Editing a minibinder against Fucolectin-1

The target is Fucolectin-1 from Ostreidae, possibly a single domain of it.

Target sequence: MEKVLCLMTEKDGVVAVDAWSCPQVSKEHEDEKSRKKPEPNIALKKPAKQSTTYSWAGESSPASLAVDGNNGTDFVVDKCSCTKGGDTNPWWLVDLQAVYHIDYVRIFNRGMDKWGADVANRLRDVTVTVGMTESDVSTPCGVFAGPGTLSQVVDIYCPNTLPMGRFVKISKTTDFLTLCEVEVFGYPDQ

Starting binder sequence: QQHHMSFKEMRAEFKKKRPLYKKLIKQGGFQAFIKALAQQDKEFGKLAQDFLEQHGMPKNMSDKNIDDFLDDFEKALEKLEKMEEKQQQQQ

Co-folded model of the target and the binder:
Amino acid sequence: MEKVLCLMTEKDGVVAVDAWSCPQVSKEHEDEKSRKKPEPNIALKKPAKQSTTYSWAGESSPASLAVDGNNGTDFVVDKCSCTKGGDTNPWWLVDLQAVYHIDYVRIFNRGMDKWGADVANRLRDVTVTVGMTESDVSTPCGVFAGPGTLSQVVDIYCPNTLPMGRFVKISKTTDFLTLCEVEVFGYPDQ
Amino acid sequence: QQHHMSFKEMRAEFKKKRPLYKKLIKQGGFQAFIKALAQQDKEFGKLAQDFLEQHGMPKNMSDKNIDDFLDDFEKALEKLEKMEEKQQQQQ
């Protein structure tokens, strides 16, 4: 284990990255773990909102289902958050209730329903942003082009600057934003 | 043809015609099923269409997949019927 990655933090903003960079360049991608001392999932049971809420037959798919700690991916059995059909600019938002430096966001994509339906590819062209206020969550974190696959666990990393914010937003430009669970990892501010 | 079925009526009709609906799905796909429901009541057809749009259509028309869908749809009608009865909490 080399501390090479840790030493250039101030100058490069990436502690991670050096010891004077050992010659094992590809090893630095694996050594990313030296930056990982995140808090446990900071989104768990936090207040969430979304642009629209799919409901059918008296069952609703509210934003809170994405942070309830159930990461099962069968929409019918495990319940996931979901926006409406026809909402072609959907978003989902969580209030972390404190300011964090955000490292990455994890999305649990929809799996196959018990009757064999497969709509996992709806997770595509996804953008994650971070912000200090609910009305302005526009600092870029990362993107996922997709298309998603069944029950895929997608980690979307923010830039190494670790954008600071209290709110995390997930959005895309096609309808049915479906999130079976969202986890957020980062470091407390102060 | 403007008759507005209650959810109780929708569930009763669904139970009565379930073998027909299964046959329609096997022969003409879920669109034939949706059309049959819509001919009885526009909102009945819309319920089925919205459910399938959210959940997607099964990749194959096996008896198990069709029966599982029909089971879940009937359960959803039962929930709607119960909600309707509570709201008709008698003025």

All structures here are computed, and each change in binding is judged by how a prediction model scores the interface, with nothing measured in a lab.

Problem 1. The first template, meaning the best design so far, is the starting binder. What does K59->E, in one of its loops, do?

Solution. The predicted effect is negative, and K59 stays. Neither version is placed reliably on the target, so contacts cannot explain the result.

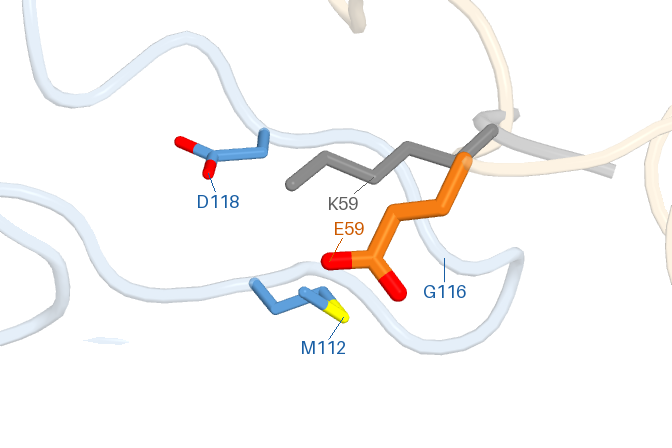
Binder edit K59->E with target M112, G116 and D118; in the close-ups, the old side chain is gray, the new one orange and target residues blue. Here and below, any dashes link polar atoms that lie close in one sampled model; only those that persist from model to model count as bonds in the text.

Problem 2. How does F69->K, in the binder's helix 4, compare with the template?

Solution. It is inferior by the score and is dropped. An aromatic ring gives way to a flexible, charged chain, but the binder's position is too uncertain, before and after, to assign contacts.

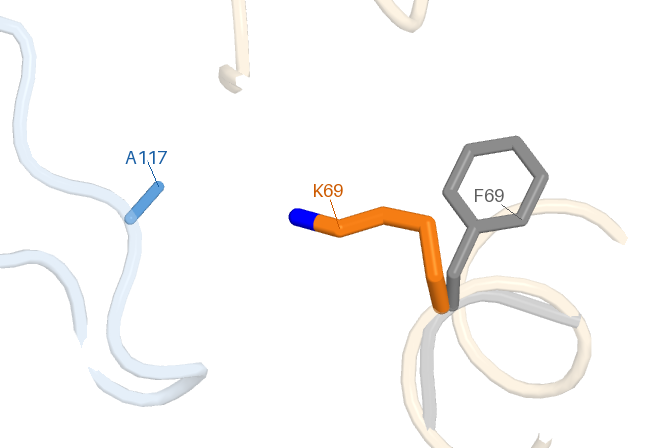
Binder edit F69->K with target A117, the old binder overlaid on the new pose.

Problem 3. What follows from K79->R, also in helix 4?

Solution. The predicted effect is positive, and R79 enters the template. The previously uncertain complex now has a credible arrangement. Binder R79 hydrogen-bonds to the backbone of target A57 and lies against target E59, forming a salt bridge. Since lysine is also positive, arginine's reach and broad hydrogen-bonding tip may be what helps at this stage.

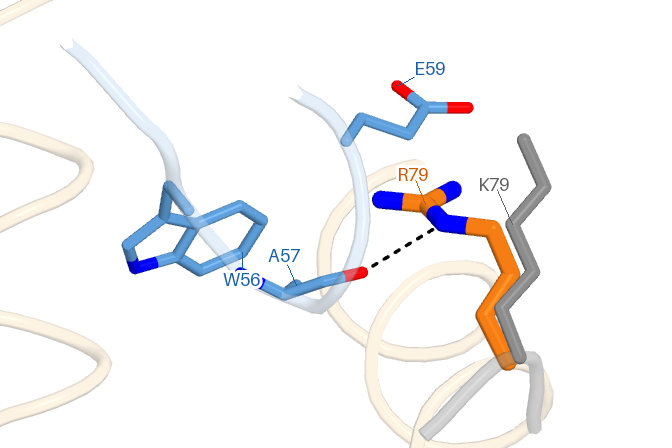
Binder edit K79->R with target W56, A57 and E59.

Problem 4. Does F69->R, in helix 4, help or hurt?

Solution. The predicted effect is strongly negative, so F69 remains. In the template it rests against target W115, whereas the arginine variant has no dependable placement. The tryptophan probably favors a nonpolar neighbor, which would also fit the earlier lysine result.

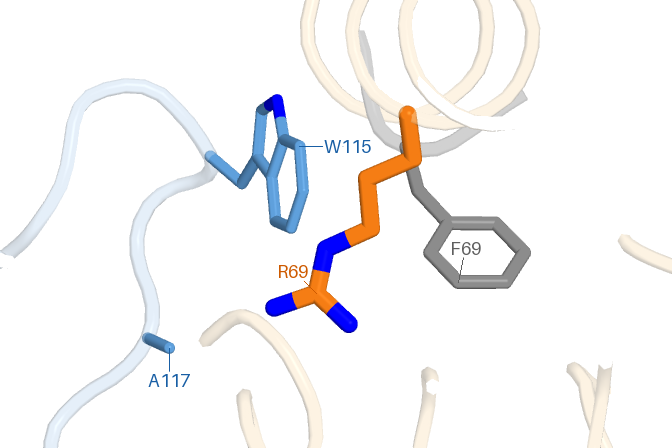
Binder edit F69->R with target W115 and A117.

Problem 5. How does the binder fare with Q54->D in helix 3?

Solution. It is superior by the score and becomes the template. Binder Q54 touched target Y54, F75 and F176, and its backbone hydrogen-bonded to target R110 and R122. D54 keeps only the Y54, F176 and R122 contacts. Elsewhere, binder D68 trades packing against target W115 for a backbone hydrogen bond, and binder K75 is no longer close to the similarly charged target K114. The gain may reflect that relief, or a negative charge near the target's arginines.

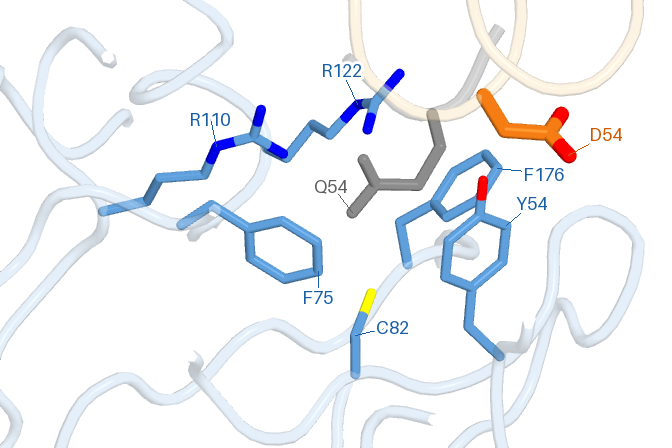
Binder edit Q54->D with target Y54, F75, C82, R110, R122 and F176.

Problem 6. What is the effect of A76->F in helix 4?

Solution. The variant is far inferior by the score and is set aside. Binder A76 sits against target W56, and with phenylalanine the model cannot settle on a placement. A methyl group plausibly fits where a large ring crowds the interface.

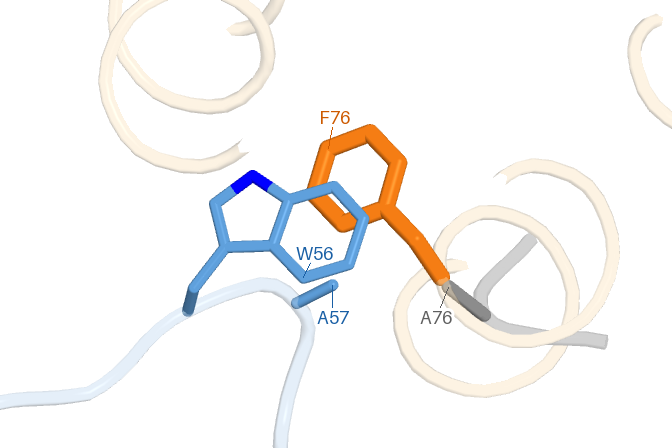
Binder edit A76->F with target W56 and A57, the variant overlaid on the template's pose.

Problem 7. What happens with H55->D in helix 3?

Solution. A large negative effect is predicted, and H55 stays. This histidine contacts target F75 and W115, hydrogen-bonds to target R110 and D113, and also bonds to R110 through its backbone. With aspartate, the binding arrangement becomes uncertain. A short carboxylate probably cannot replace a ring that serves both aromatic and polar partners.

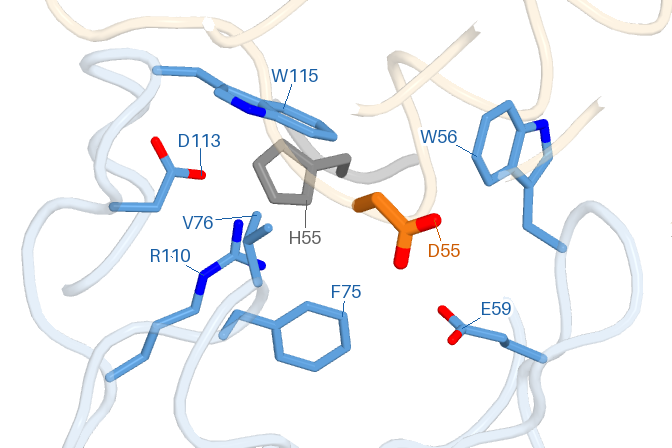
Binder edit H55->D, overlaid on the template's pose, with target residues including F75, R110, D113 and W115.

Problem 8. How does A76->Y, in helix 4, turn out?

Solution. The predicted effect is negative, so the template keeps alanine. Y76 lies against target A57 instead of W56. Binder L47 and F73 also lose their packing with W56, and binder D68 loses its backbone hydrogen bond to target W115. New contacts, from binder F51 to target A57 and binder N65 to the target K114 backbone, apparently do not compensate. As with phenylalanine, bulk here seems to spoil the fit around W56.

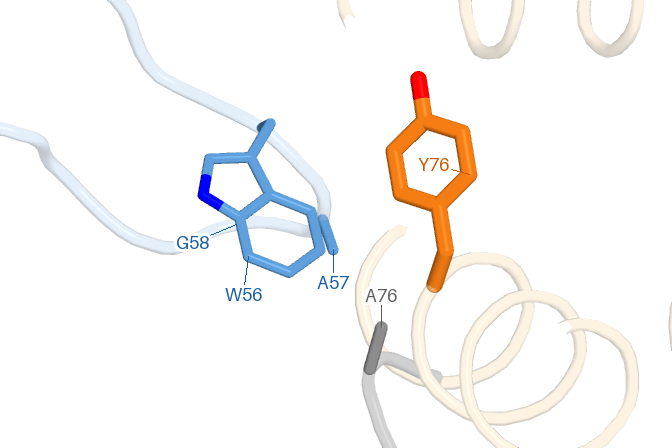
Binder edit A76->Y with target W56, A57 and G58.

Problem 9. What does M83->I, late in helix 4, do?

Solution. The score is about level, and M83 is retained. Methionine lies against target G58, which the shorter, branched isoleucine only grazes. Binder D68 returns from hydrogen bonding to packing with target W115, and binder K75 again approaches target K114. Close contact with G58 seems to matter little.

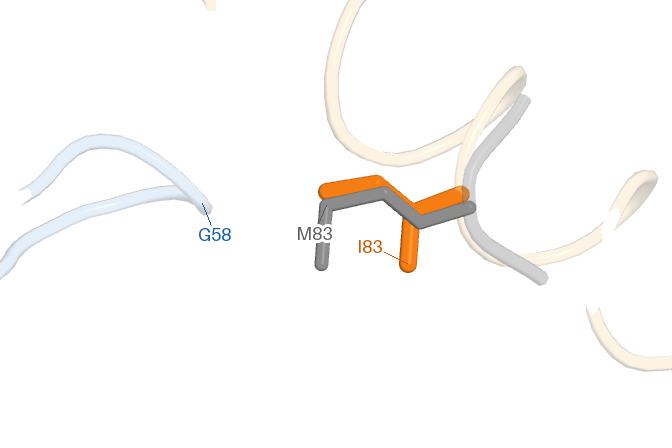
Binder edit M83->I with target G58.

Problem 10. How does F51->L, in helix 3, compare with the template?

Solution. It is far superior by the score, and L51 is carried forward. Both side chains touch target W56 and W115, so the partners alone do not explain the gain. Elsewhere, binder P58 gains packing with target G116 and A117, and binder N65 hydrogen-bonds to the target K114 backbone. Backbone hydrogen bonds from binder K59 to target G116 and binder D68 to target W115 disappear. The smaller leucine may fit the tryptophans better, letting the nearby binder loop settle differently.

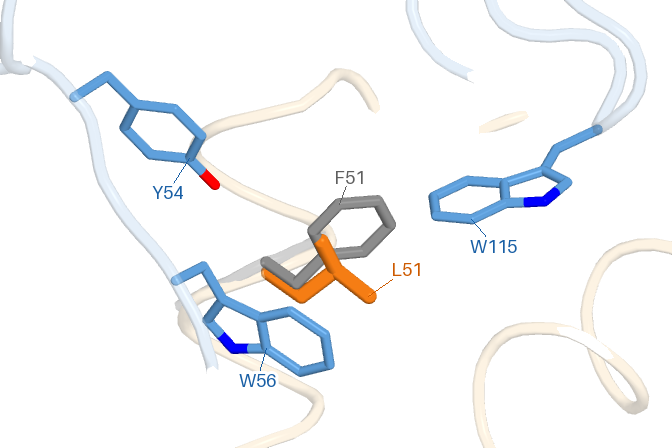
Binder edit F51->L with target Y54, W56 and W115.

Problem 11. What comes of reversing a charge in helix 3 with D54->K?

Solution. The predicted effect is negative, and D54 stays. Either residue touches target Y54 and F176 and makes a backbone hydrogen bond to target R122. Binder E53 gains a backbone bond to R122, while binder H55 loses contact with target F75. That loss, or a positive charge near R122, could account for the decline.

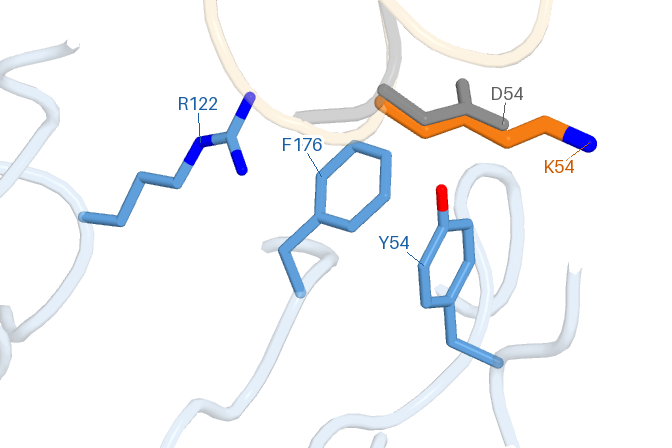
Binder edit D54->K with target Y54, R122 and F176.

Problem 12. What does H55->D do in helix 3 now that the template carries L51?

Solution. It is inferior by the score, so histidine is kept. This time the variant can be placed. D55 preserves the backbone bond to target R110 and the contact with target W115, and forms a salt bridge with R110. However, it loses target F75 and puts a negative charge beside target D113, formerly a hydrogen-bond partner. Binder P58 also leaves target A117, while binder K59 regains its backbone bond to target G116. Repulsion and lost packing probably outweigh the salt bridge.

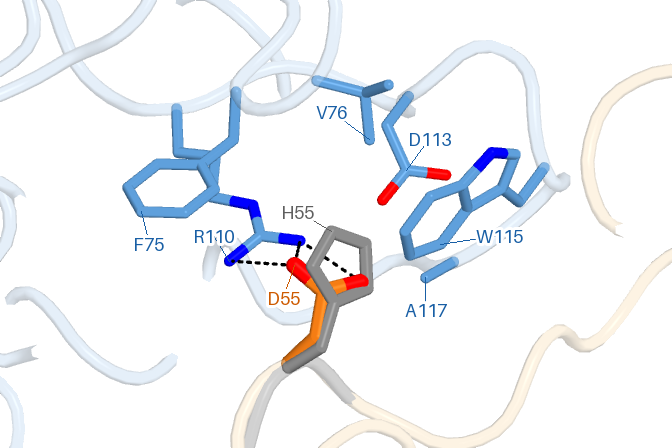
Binder edit H55->D with target F75, V76, R110, D113, W115 and A117.

Problem 13. Does L80->F, in helix 4, help or hurt?

Solution. The predicted effect is roughly neutral, and L80 remains. Leucine touches target A57, and phenylalanine reaches target W56 as well. There appears to be room for a ring here, unlike at binder position 76, but the added contact brings no clear benefit.

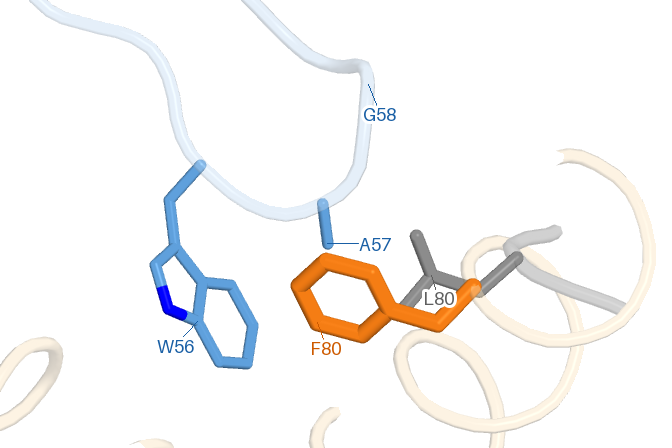
Binder edit L80->F with target W56, A57 and G58.

Problem 14. What comes of reversing a charge in helix 4 with R79->D?

Solution. The score is essentially unchanged, and the template keeps R79. Aspartate gives up the hydrogen bond to target A57 and the packing and salt bridge with target E59, and it sits near E59's negative charge. The contacts do not explain why this is tolerated. Perhaps, with D54 and L51 in place, the interface no longer depends on this position.

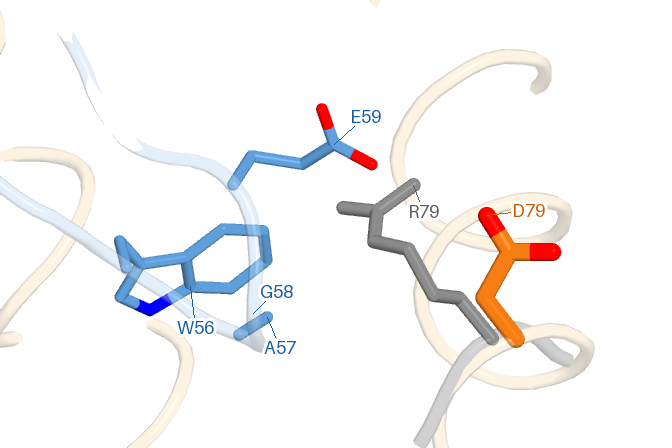
Binder edit R79->D with target W56, A57, G58 and E59.

Problem 15. How does the binder fare with F69->Y in helix 4?

Solution. By the score it is far inferior, and F69 stays. Both rings lie against target W115. Binder P58 loses contact with target A117, and binder K59 gains a backbone bond to target G116, shifts that hardly explain so large a drop. Together with the lysine and arginine trials, this suggests that the site tolerates polar groups poorly, even an added hydroxyl.

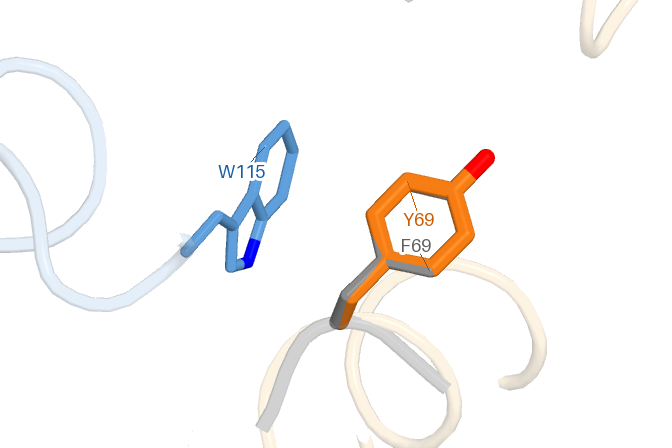
Binder edit F69->Y with target W115.

The best design overall is the template from trial 10, carrying K79->R, Q54->D and F51->L. It is far superior to the start by the score, and its interface is predicted with confidence.

Final binder sequence: QQHHMSFKEMRAEFKKKRPLYKKLIKQGGFQAFIKALAQQDKEFGKLAQDLLEDHGMPKNMSDKNIDDFLDDFEKALERLEKMEEKQQQQQ

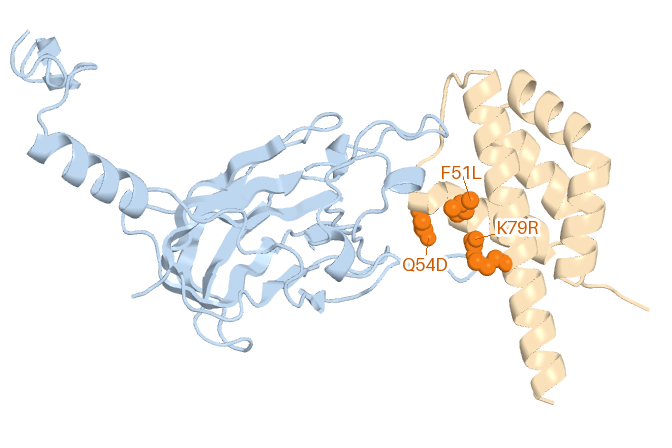
The whole final complex, with the target pale blue, the binder pale orange and side chains that differ from the start as orange spheres.

The predictions favor a binder whose helices 3 and 4 fit closely around the target's loop tryptophans, W56 and W115. Binder L47, F73 and A76 meet W56, binder F69 meets W115, and L51 touches both. Among the residues tried, the preferred ones are leucine at 51, a small alanine at 76 and a nonpolar phenylalanine at 69. Binder P58, N65, D68 and D72 line the target's K114 to A117 stretch, with a salt bridge from D72 to K114, though none was edited.

On the polar side, the predictions favor histidine at binder position 55, linking target R110 and D113, and aspartate at 54, near target R122. Arginine at binder position 79 helps early but appears replaceable later, and positions 80 and 83 each tolerate the hydrophobic swap tried. The binder edits to avoid, by these predictions, are large rings at 76, charged or hydroxyl-bearing side chains at 69, aspartate at 55, lysine at 54 and, on weaker structural evidence, glutamate at 59.